Q: The target is a bacterial protein adenylyltransferase, with this sequence: MPGKRDDKYDVSGNIEAQYVDDAQTVLVNKLDLVDLESIYTAEEEGLANTYELLLSEVRTDTKMSCEILKYIHECIFGRLYEWAGRWRTVQISKPGAIWPAAQYLDQSMADFERGVLSIYPAESLEGDDNFCEALGIIQGEFLAIHPFREGNARTIKLMTDLISVQSGRPLLVYDATDKGIKGYITAAKAALQKANYRPMIEVIRRALSAARQE

The starting design is a 91-residue minibinder: SSFDRLLEILEEMEAQENVLEFINKNPGILKELLELFEDVKEQIEEDPDDEDAEELFEEGKDFMFFVHIKYRREMKEEQIETFEKLYEVFF

Modelled complex:
């Protein structure tokens, strides 16, 4: 399936939509990288450094917020992408998933912060069932909005890992096999399409169980 | 016309503080919207130079996605099903 940008929203002057290659697989970036393996390595380094930084900086009483989401994204991707740390300004879509137009992101993320993040602070997450429900809803709602150009899953996983640690739980261990990846995408689609959080809650439950077996 | 009616409904919905409450108070409005979007889409296909119809369709599409995301947690199953059909019209 061609993944080329072919929508009617021509954003050719917007760096968020610019690629370095004819196949449109590698986004324009600050390191002038031209292949996917180099991109993945740079992104993995950013992610690992951000975990190390934020696990040391974030206090038990730090409230999760949209500003922290932007900060996480900036920390992970800021060396690589000019648009890191900001809500996207372009339309994005994937087969089976259409996300809000960029003009509605400020309001959508304000609603998410007020109606989802603020009602599930870490100290309220007594019992694993409540914990898994909260994180499943947090991830499901965030991914339904998809406010960043790229890195949405990794950003929300890091934020919910911070919440996990604040609640006295380990970092979560997600299933990295093809089956696990497809299961995560399916769970995100169920939350997006029908507000059905049960699959994502189960993803969180399995990730917590896996973390405790380590 | 379908254009005029669609514009009227979208403007009224945009004026609401709670769009879902408006939808609940006006049963059948989502199905009417579905038919109106279908009609305007056909109008665009028959006259691609109709910039007003295209603008209304695209702005309406963006607004309806926003409404779905904001309120889908509170929507009835029938309403969710109608939004699924709207997505098919938009693509």
């Amino acid at each position: 399936m061609p993944g080329k940008r072919d929508d009617k929203y021509d954003v050719s002057g917007n760096i968020e939509a610019q690629y370095v290659d004819d196949a449109q697989t590698v986004l324009v970036n600050k390191l002038d990288l031209v292949d996917l393996e180099s991109i993945y390595t740079a992104e993995e380094e950013g992610l690992a450094n951000t975990y190390e930084l934020l696990l040391s900086e974030v206090r038990t009483d730090t409230k999760m917020s949209c500003e922290i989401l932007k900060y996480i994204h900036e920390c992970i991707f800021g060396r690589l992408y000019e648009w890191a740390g900001r809500w996207r300004t372009v339309q994005i879509s994937k087969p089976g998933a259409i996300w809000p137009a960029a003009q509605y992101l400020d309001q959508s993320m304000a609603d998410f912060e007020r109606g989802v993040l603020s009602i599930y602070p870490a100290e309220s997450l007594e019992g694993d069932d409540n914990f898994c429900e909260a994180l499943g809803i947090i991830q499901g709602e965030f991914l339904a909005i998809h406010p960043f150009r790229e890195g949405n899953a990794r950003t929300i996983k890091l934020m919910t890992d911070l919440i996990s640690v604040q609640s006295g739980r380990p970092l979560l261990v997600y299933d990295a096999t093809d089956k696990g990846i497809k299961g995560y995408i399916t769970a995100a689609k169920a939350a997006l399409q029908k507000a059905n959080y049960r699959p994502m809650i189960e993803v969180i439950r399995r990730a917590l169980s896996a973390a405790r077996q380590e | 016309s379908s254009f005029d009616r669609l514009l009227e409904i979208l403007e009224e919905m945009e004026a609401q503080e709670n769009v879902l409450e408006f939808i609940n108070k006006n049963p059948g409005i989502l199905k009417e919207l579905l038919e109106l979007f279908e009609d305007v889409k056909e109008q665009i296909e028959e006259d691609p130079d109709d910039e007003d119809a295209e603008e209304l369709f695209e702005e309406g599409k963006d607004f309806m996605f926003f409404v779905h995301i904001k309120y889908r947690r509170e929507m009835k199953e029938e309403q969710i099903e109608t939004f699924e059909k709207l997505y098919e019209v938009f693509f």

Where do the two meet?

A: Binder helices 4 and 5 lie against a site that includes a largely nonpolar stretch of the target, I98 to A101, and a helix bearing Y104, Q107 and D111. The site continues across target E141 and A144 to the segment from A191 to Y197. All structures and outcomes here are computed rather than measured, with each change in binding reflecting how a structure prediction model rates that variant's interface.

Q: Taking the start as the reference, what does the binder edit D62→F do in helix 4?

A: It gives a predicted loss. D62 rests against target A101, and phenylalanine keeps that contact while also reaching target I98. The added contact doesn't explain the loss, and the reference keeps D62.

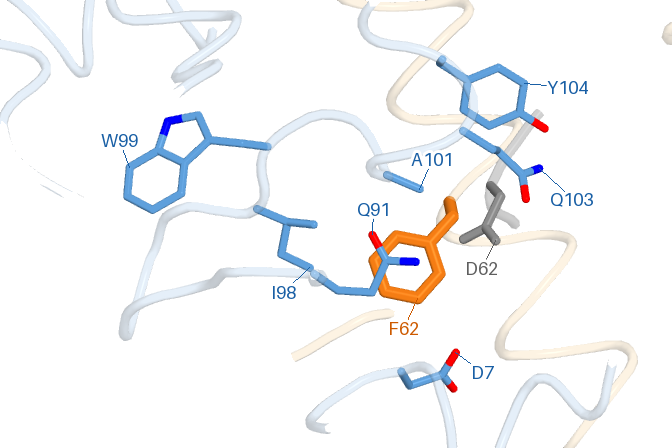
D62→F near target I98, A101 and Y104, with the old side chain in gray, the new one in orange and target residues in blue. The close-ups each come from a single predicted structure, whose polar contacts are dashed; some don't hold up in repeat predictions, and the text doesn't count them.

Q: What about F66→Y, one turn along?

A: Predicted affinity is about the same, so F66 stays. Either ring lies against target Y104 and Q107, and the tyrosine hydroxyl adds a hydrogen bond to Q107. That bond may only repay the cost of taking both groups away from water.

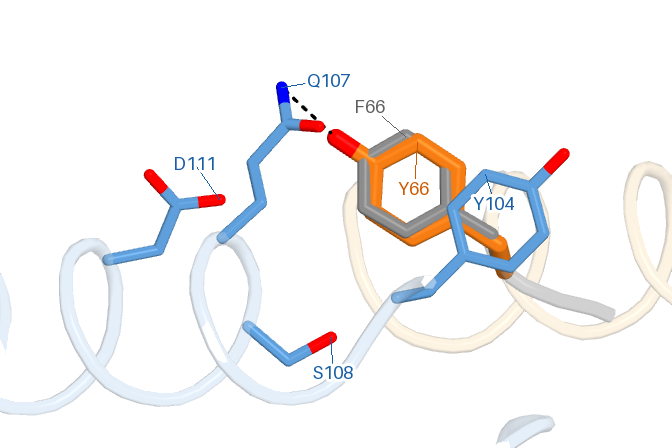
F66→Y beside target Y104, Q107, S108 and D111.

Q: And F91→Q, in the loop at the binder's end?

A: This variant is predicted to bind better and becomes the reference. Phenylalanine sits against target I98, whereas glutamine only grazes it, so the contacts offer no clear reason. Possibly a polar side chain suits the chain end better than a large hydrophobic ring.

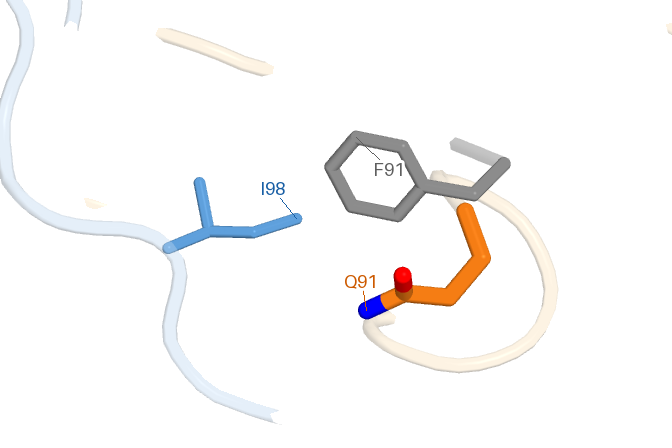
F91→Q next to target I98.

Q: How does I80→L + E84→Q in helix 5 fare?

A: Predicted affinity rises, and both edits are carried forward. Both positions touch target K194 before and after. Position 84 gives up its salt bridge to that lysine, but binder E77 forms one, and binder R73 gains a hydrogen bond to target Y197. The helix may settle more favorably around K194, though neither edit can be credited alone.

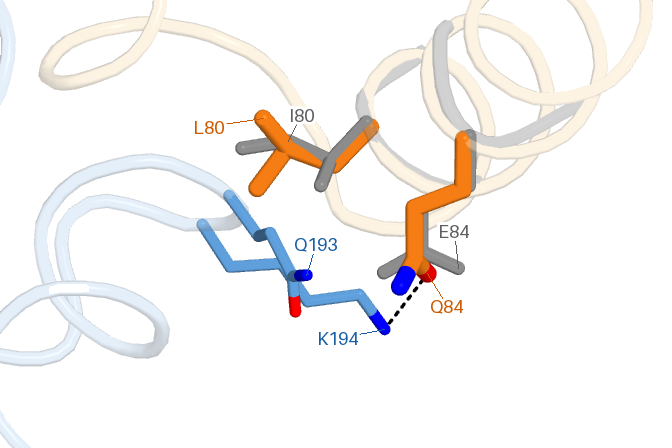
I80→L + E84→Q with target Q193 and K194.

Q: Back in helix 4, what happens with F65→V?

A: It scores above the reference and takes its place. Phenylalanine contacts target I98, while valine meets both I98 and W99, although binder R72 loses its contact with target A195. A compact nonpolar side chain probably fits more easily against this hydrophobic strand.

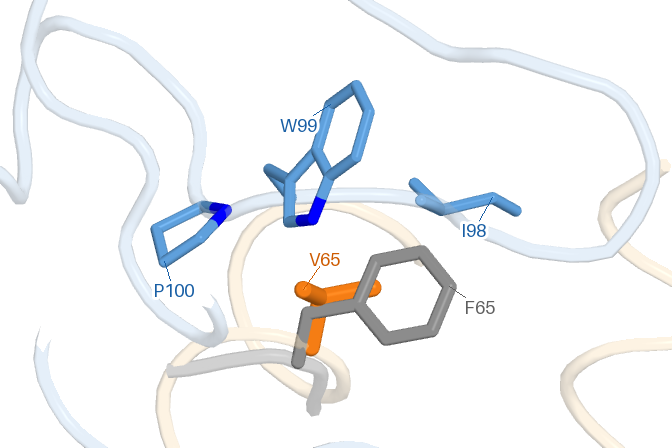
F65→V alongside target I98, W99 and P100.

Q: What does F66→H do?

A: The predicted effect is neutral, and F66 remains. Histidine lies against target Y104 and Q107 as phenylalanine does, which suggests that a smaller, more polar ring can serve here. Binder V65 loses its contacts with target I98 and W99, at no evident net cost.

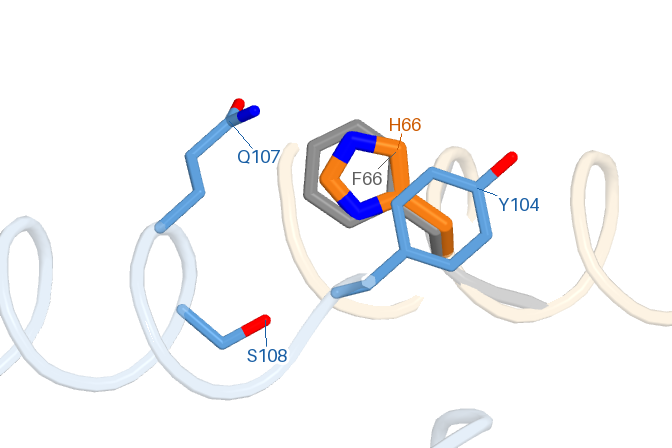
F66→H near target Y104, Q107 and S108.

Q: And E51→D + Q91→E, pairing helix 4 with the terminal loop?

A: The pair scores level with the reference and is not kept. E51 has no stable partner on the target, and aspartate just brushes target R5. Binder Q91 lies against target I98 in the current reference; glutamate does too, adding a hydrogen bond to the backbone of target G96. Meanwhile binder V65 loses target W99, so these small changes may offset one another.

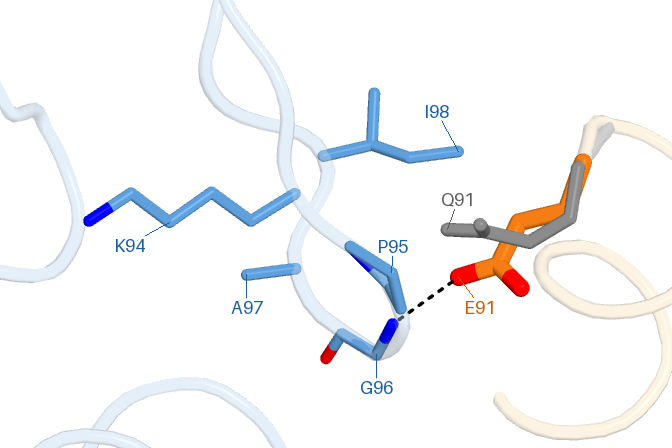
Q91→E beside the target stretch from K94 to I98.

Q: What comes of Y87→I in helix 5?

A: Predicted binding hardly moves, so Y87 stays. Both side chains lean on target I98, suggesting that this contact can be made without the aromatic ring or its hydroxyl.

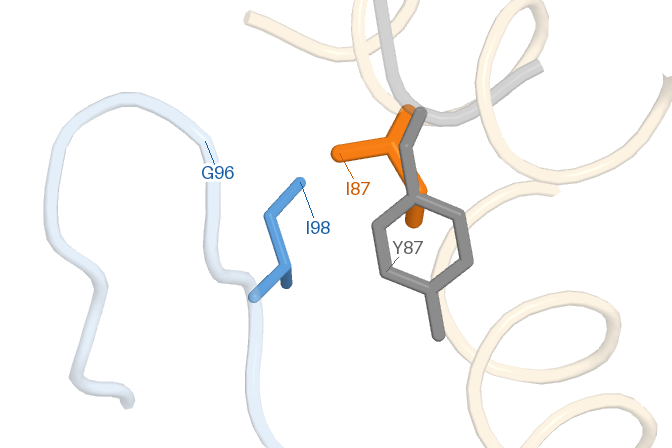
Y87→I with target G96 and I98.

Q: How about R72→I in helix 4?

A: The predicted loss is large, and the reference keeps R72. Arginine forms a salt bridge with target E141, hydrogen bonds to the backbone of target A191 and L192, and rests against L192. Isoleucine, short and uncharged, replaces all this with a contact to target A195. The binder also shifts: its V65 leaves target W99, its I69 leaves target A144, and its H68 loses a hydrogen bond to the backbone of target Q193. Arginine's reach, charge and hydrogen bond donors appear to anchor the whole arrangement.

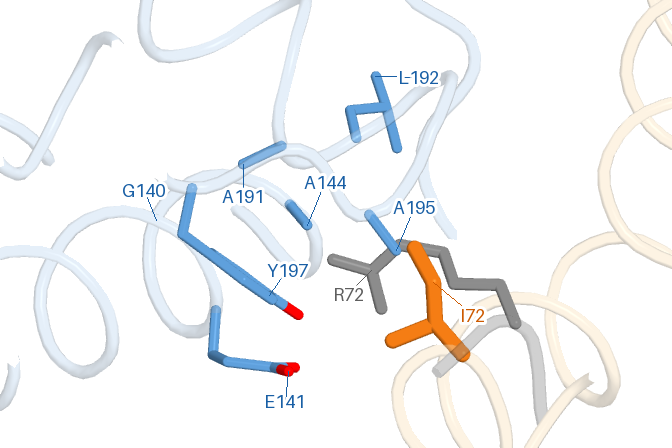
R72→I among target E141, A144, A191, L192 and A195.

Q: What is the effect of E81→L in helix 5?

A: There is no appreciable predicted change, and the edit is left out. Glutamate and leucine both merely skim target K194, probably too lightly for their different chemistry to matter.

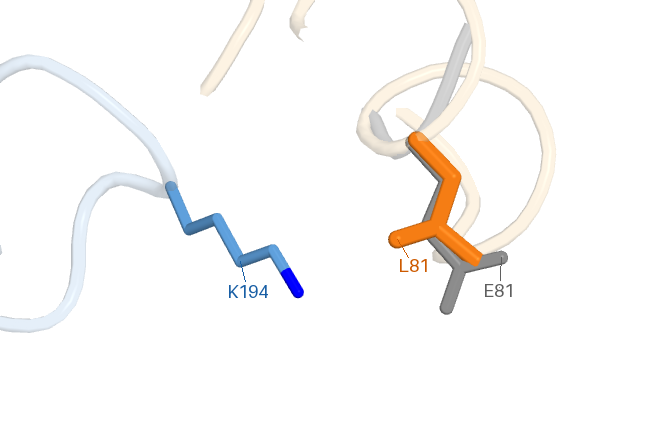
E81→L near target K194.

Q: And next door, L80→P?

A: Predicted affinity falls, so L80 stays. Leucine sits against target K194, while proline has no lasting target contact, and the salt bridge from binder E77 to K194 disappears. Binder H68, K76 and Y87 gain hydrogen bonds to the target backbone at L192, A195 and I98 respectively, apparently without making up the difference. Proline lacks a backbone amide hydrogen and may also distort helix 5.

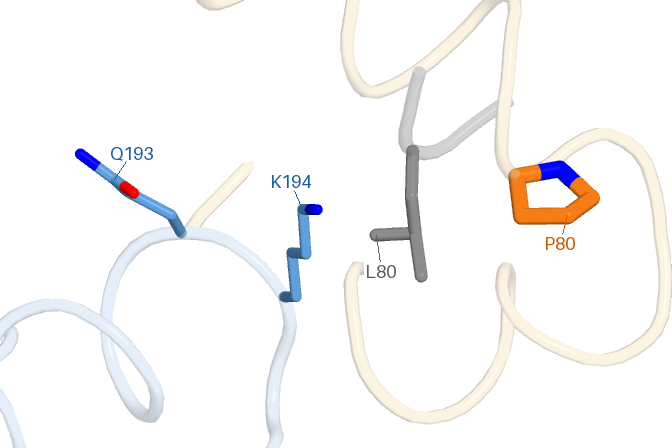
L80→P beside target Q193 and K194.

Q: What does K70→E + L80→M do, with one edit in each of the two helices?

A: This variant is predicted to bind worse, and neither edit is kept. K70 makes a salt bridge with target D111 and a hydrogen bond to target Q107. Glutamate bonds to target S108 instead and puts its negative charge close to D111. Methionine still touches target K194, but binder E77 loses its salt bridge there, and binder V65 and R73 part from target W99 and A195 respectively. Charge repulsion is a plausible cause, though the trial cannot separate the two edits.

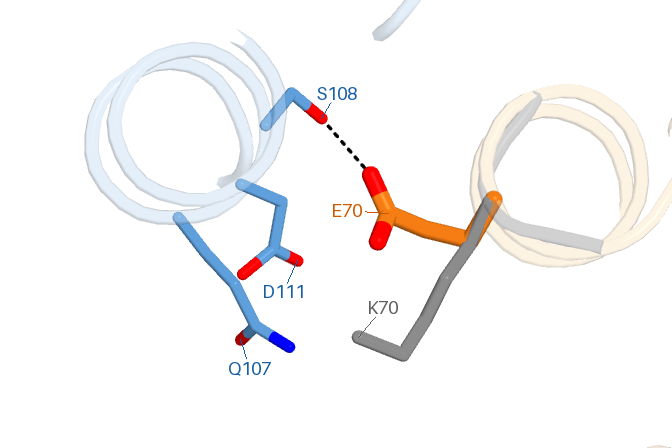
K70→E with target Q107, S108 and D111.

Q: What about E51→D by itself?

A: It scores about even with the reference, which stays as it is. Neither side chain holds a steady contact with the target here. Since the earlier pairing is also neutral, Q91→E probably has little effect of its own.

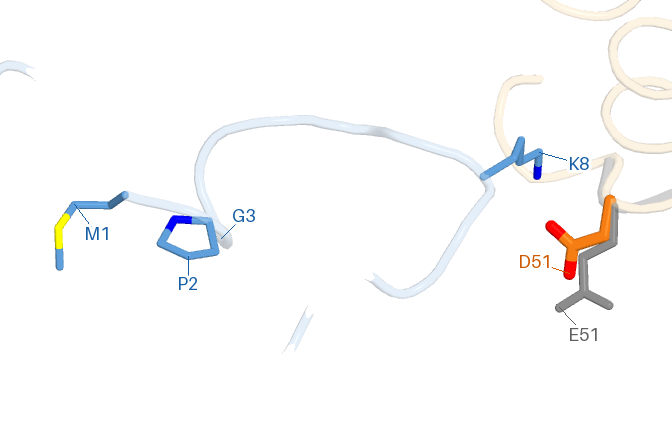
E51→D shown with target M1, P2, G3 and K8.

Q: How does V65→W in helix 4 compare?

A: The predicted effect is negative, and V65 is retained. Tryptophan keeps valine's contacts with target I98 and W99 and adds a hydrogen bond to the I98 backbone. Binder Y87 now touches target G96 and bonds to its backbone, while binder Q91 loses target I98. With phenylalanine and tryptophan both scoring below valine, bulk seems unwelcome at position 65 even when it brings extra contacts.

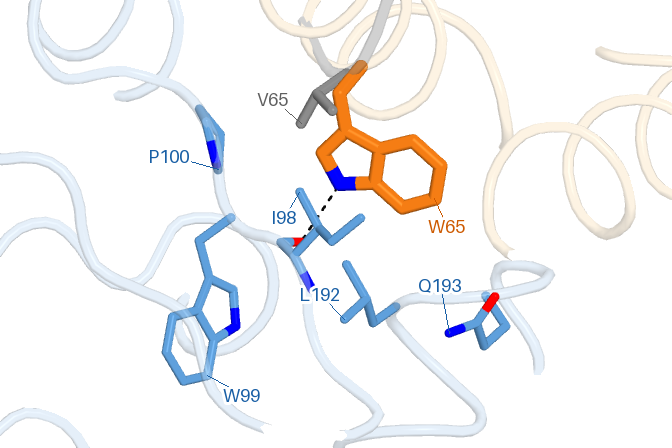
V65→W among target I98, W99, P100, L192 and Q193.

Q: And F66→Y on the current reference?

A: Predicted affinity again holds steady, and F66 stays. Tyrosine preserves the contacts with target Y104 and Q107 and adds the same hydrogen bond to Q107, which seems to bring no net benefit in either background.

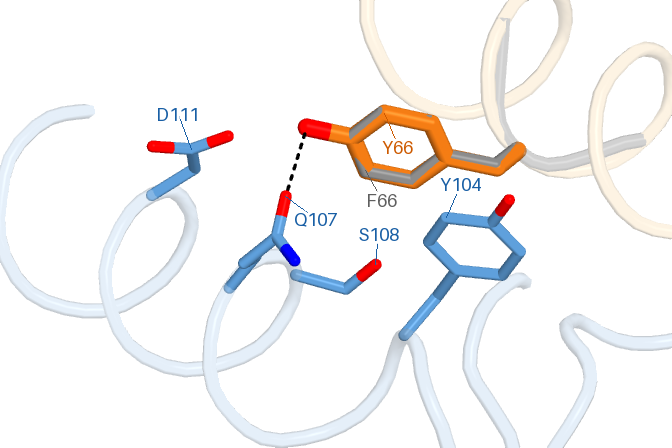
F66→Y next to target Y104, Q107, S108 and D111.

Q: Which design comes out best overall?

A: The one carrying F65→V + I80→L + E84→Q + F91→Q. It is predicted to bind far better than the start, and its interface is modelled with confidence. Its sequence is: SSFDRLLEILEEMEAQENVLEFINKNPGILKELLELFEDVKEQIEEDPDDEDAEELFEEGKDFMVFVHIKYRREMKEEQLETFQKLYEVFQ

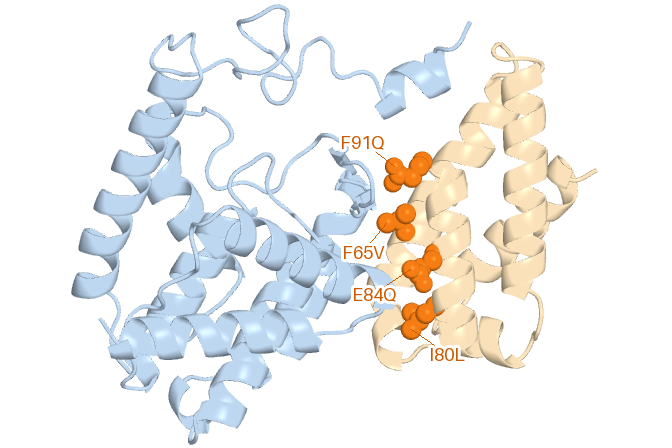
The whole final complex, with the target in pale blue, the binder in pale orange and the side chains that differ from the start as orange spheres.

Q: So what does this target want from a binder?

A: The predictions most clearly favor arginine at binder position 72, reaching target E141 and the backbone of A191 and L192. They also favor a compact nonpolar residue at 65 against target I98 and W99, and probably a positive charge at 70 opposite target D111. Around target K194, the preferred arrangement is binder L80 and Q84 together, with E77 supplying the salt bridge.

At binder position 91, glutamine is favored over phenylalanine. Position 66 accepts phenylalanine, tyrosine or histidine, 87 accepts tyrosine or isoleucine, and 51 and 81 are indifferent to the edits tried. Binder H68 and I69 also line the interface, though no trial varies them.

On the binder, the predictions argue against large aromatics at 65, phenylalanine at 62, proline at 80, probably a negative charge at 70, and above all trading R72 for a short hydrophobic side chain.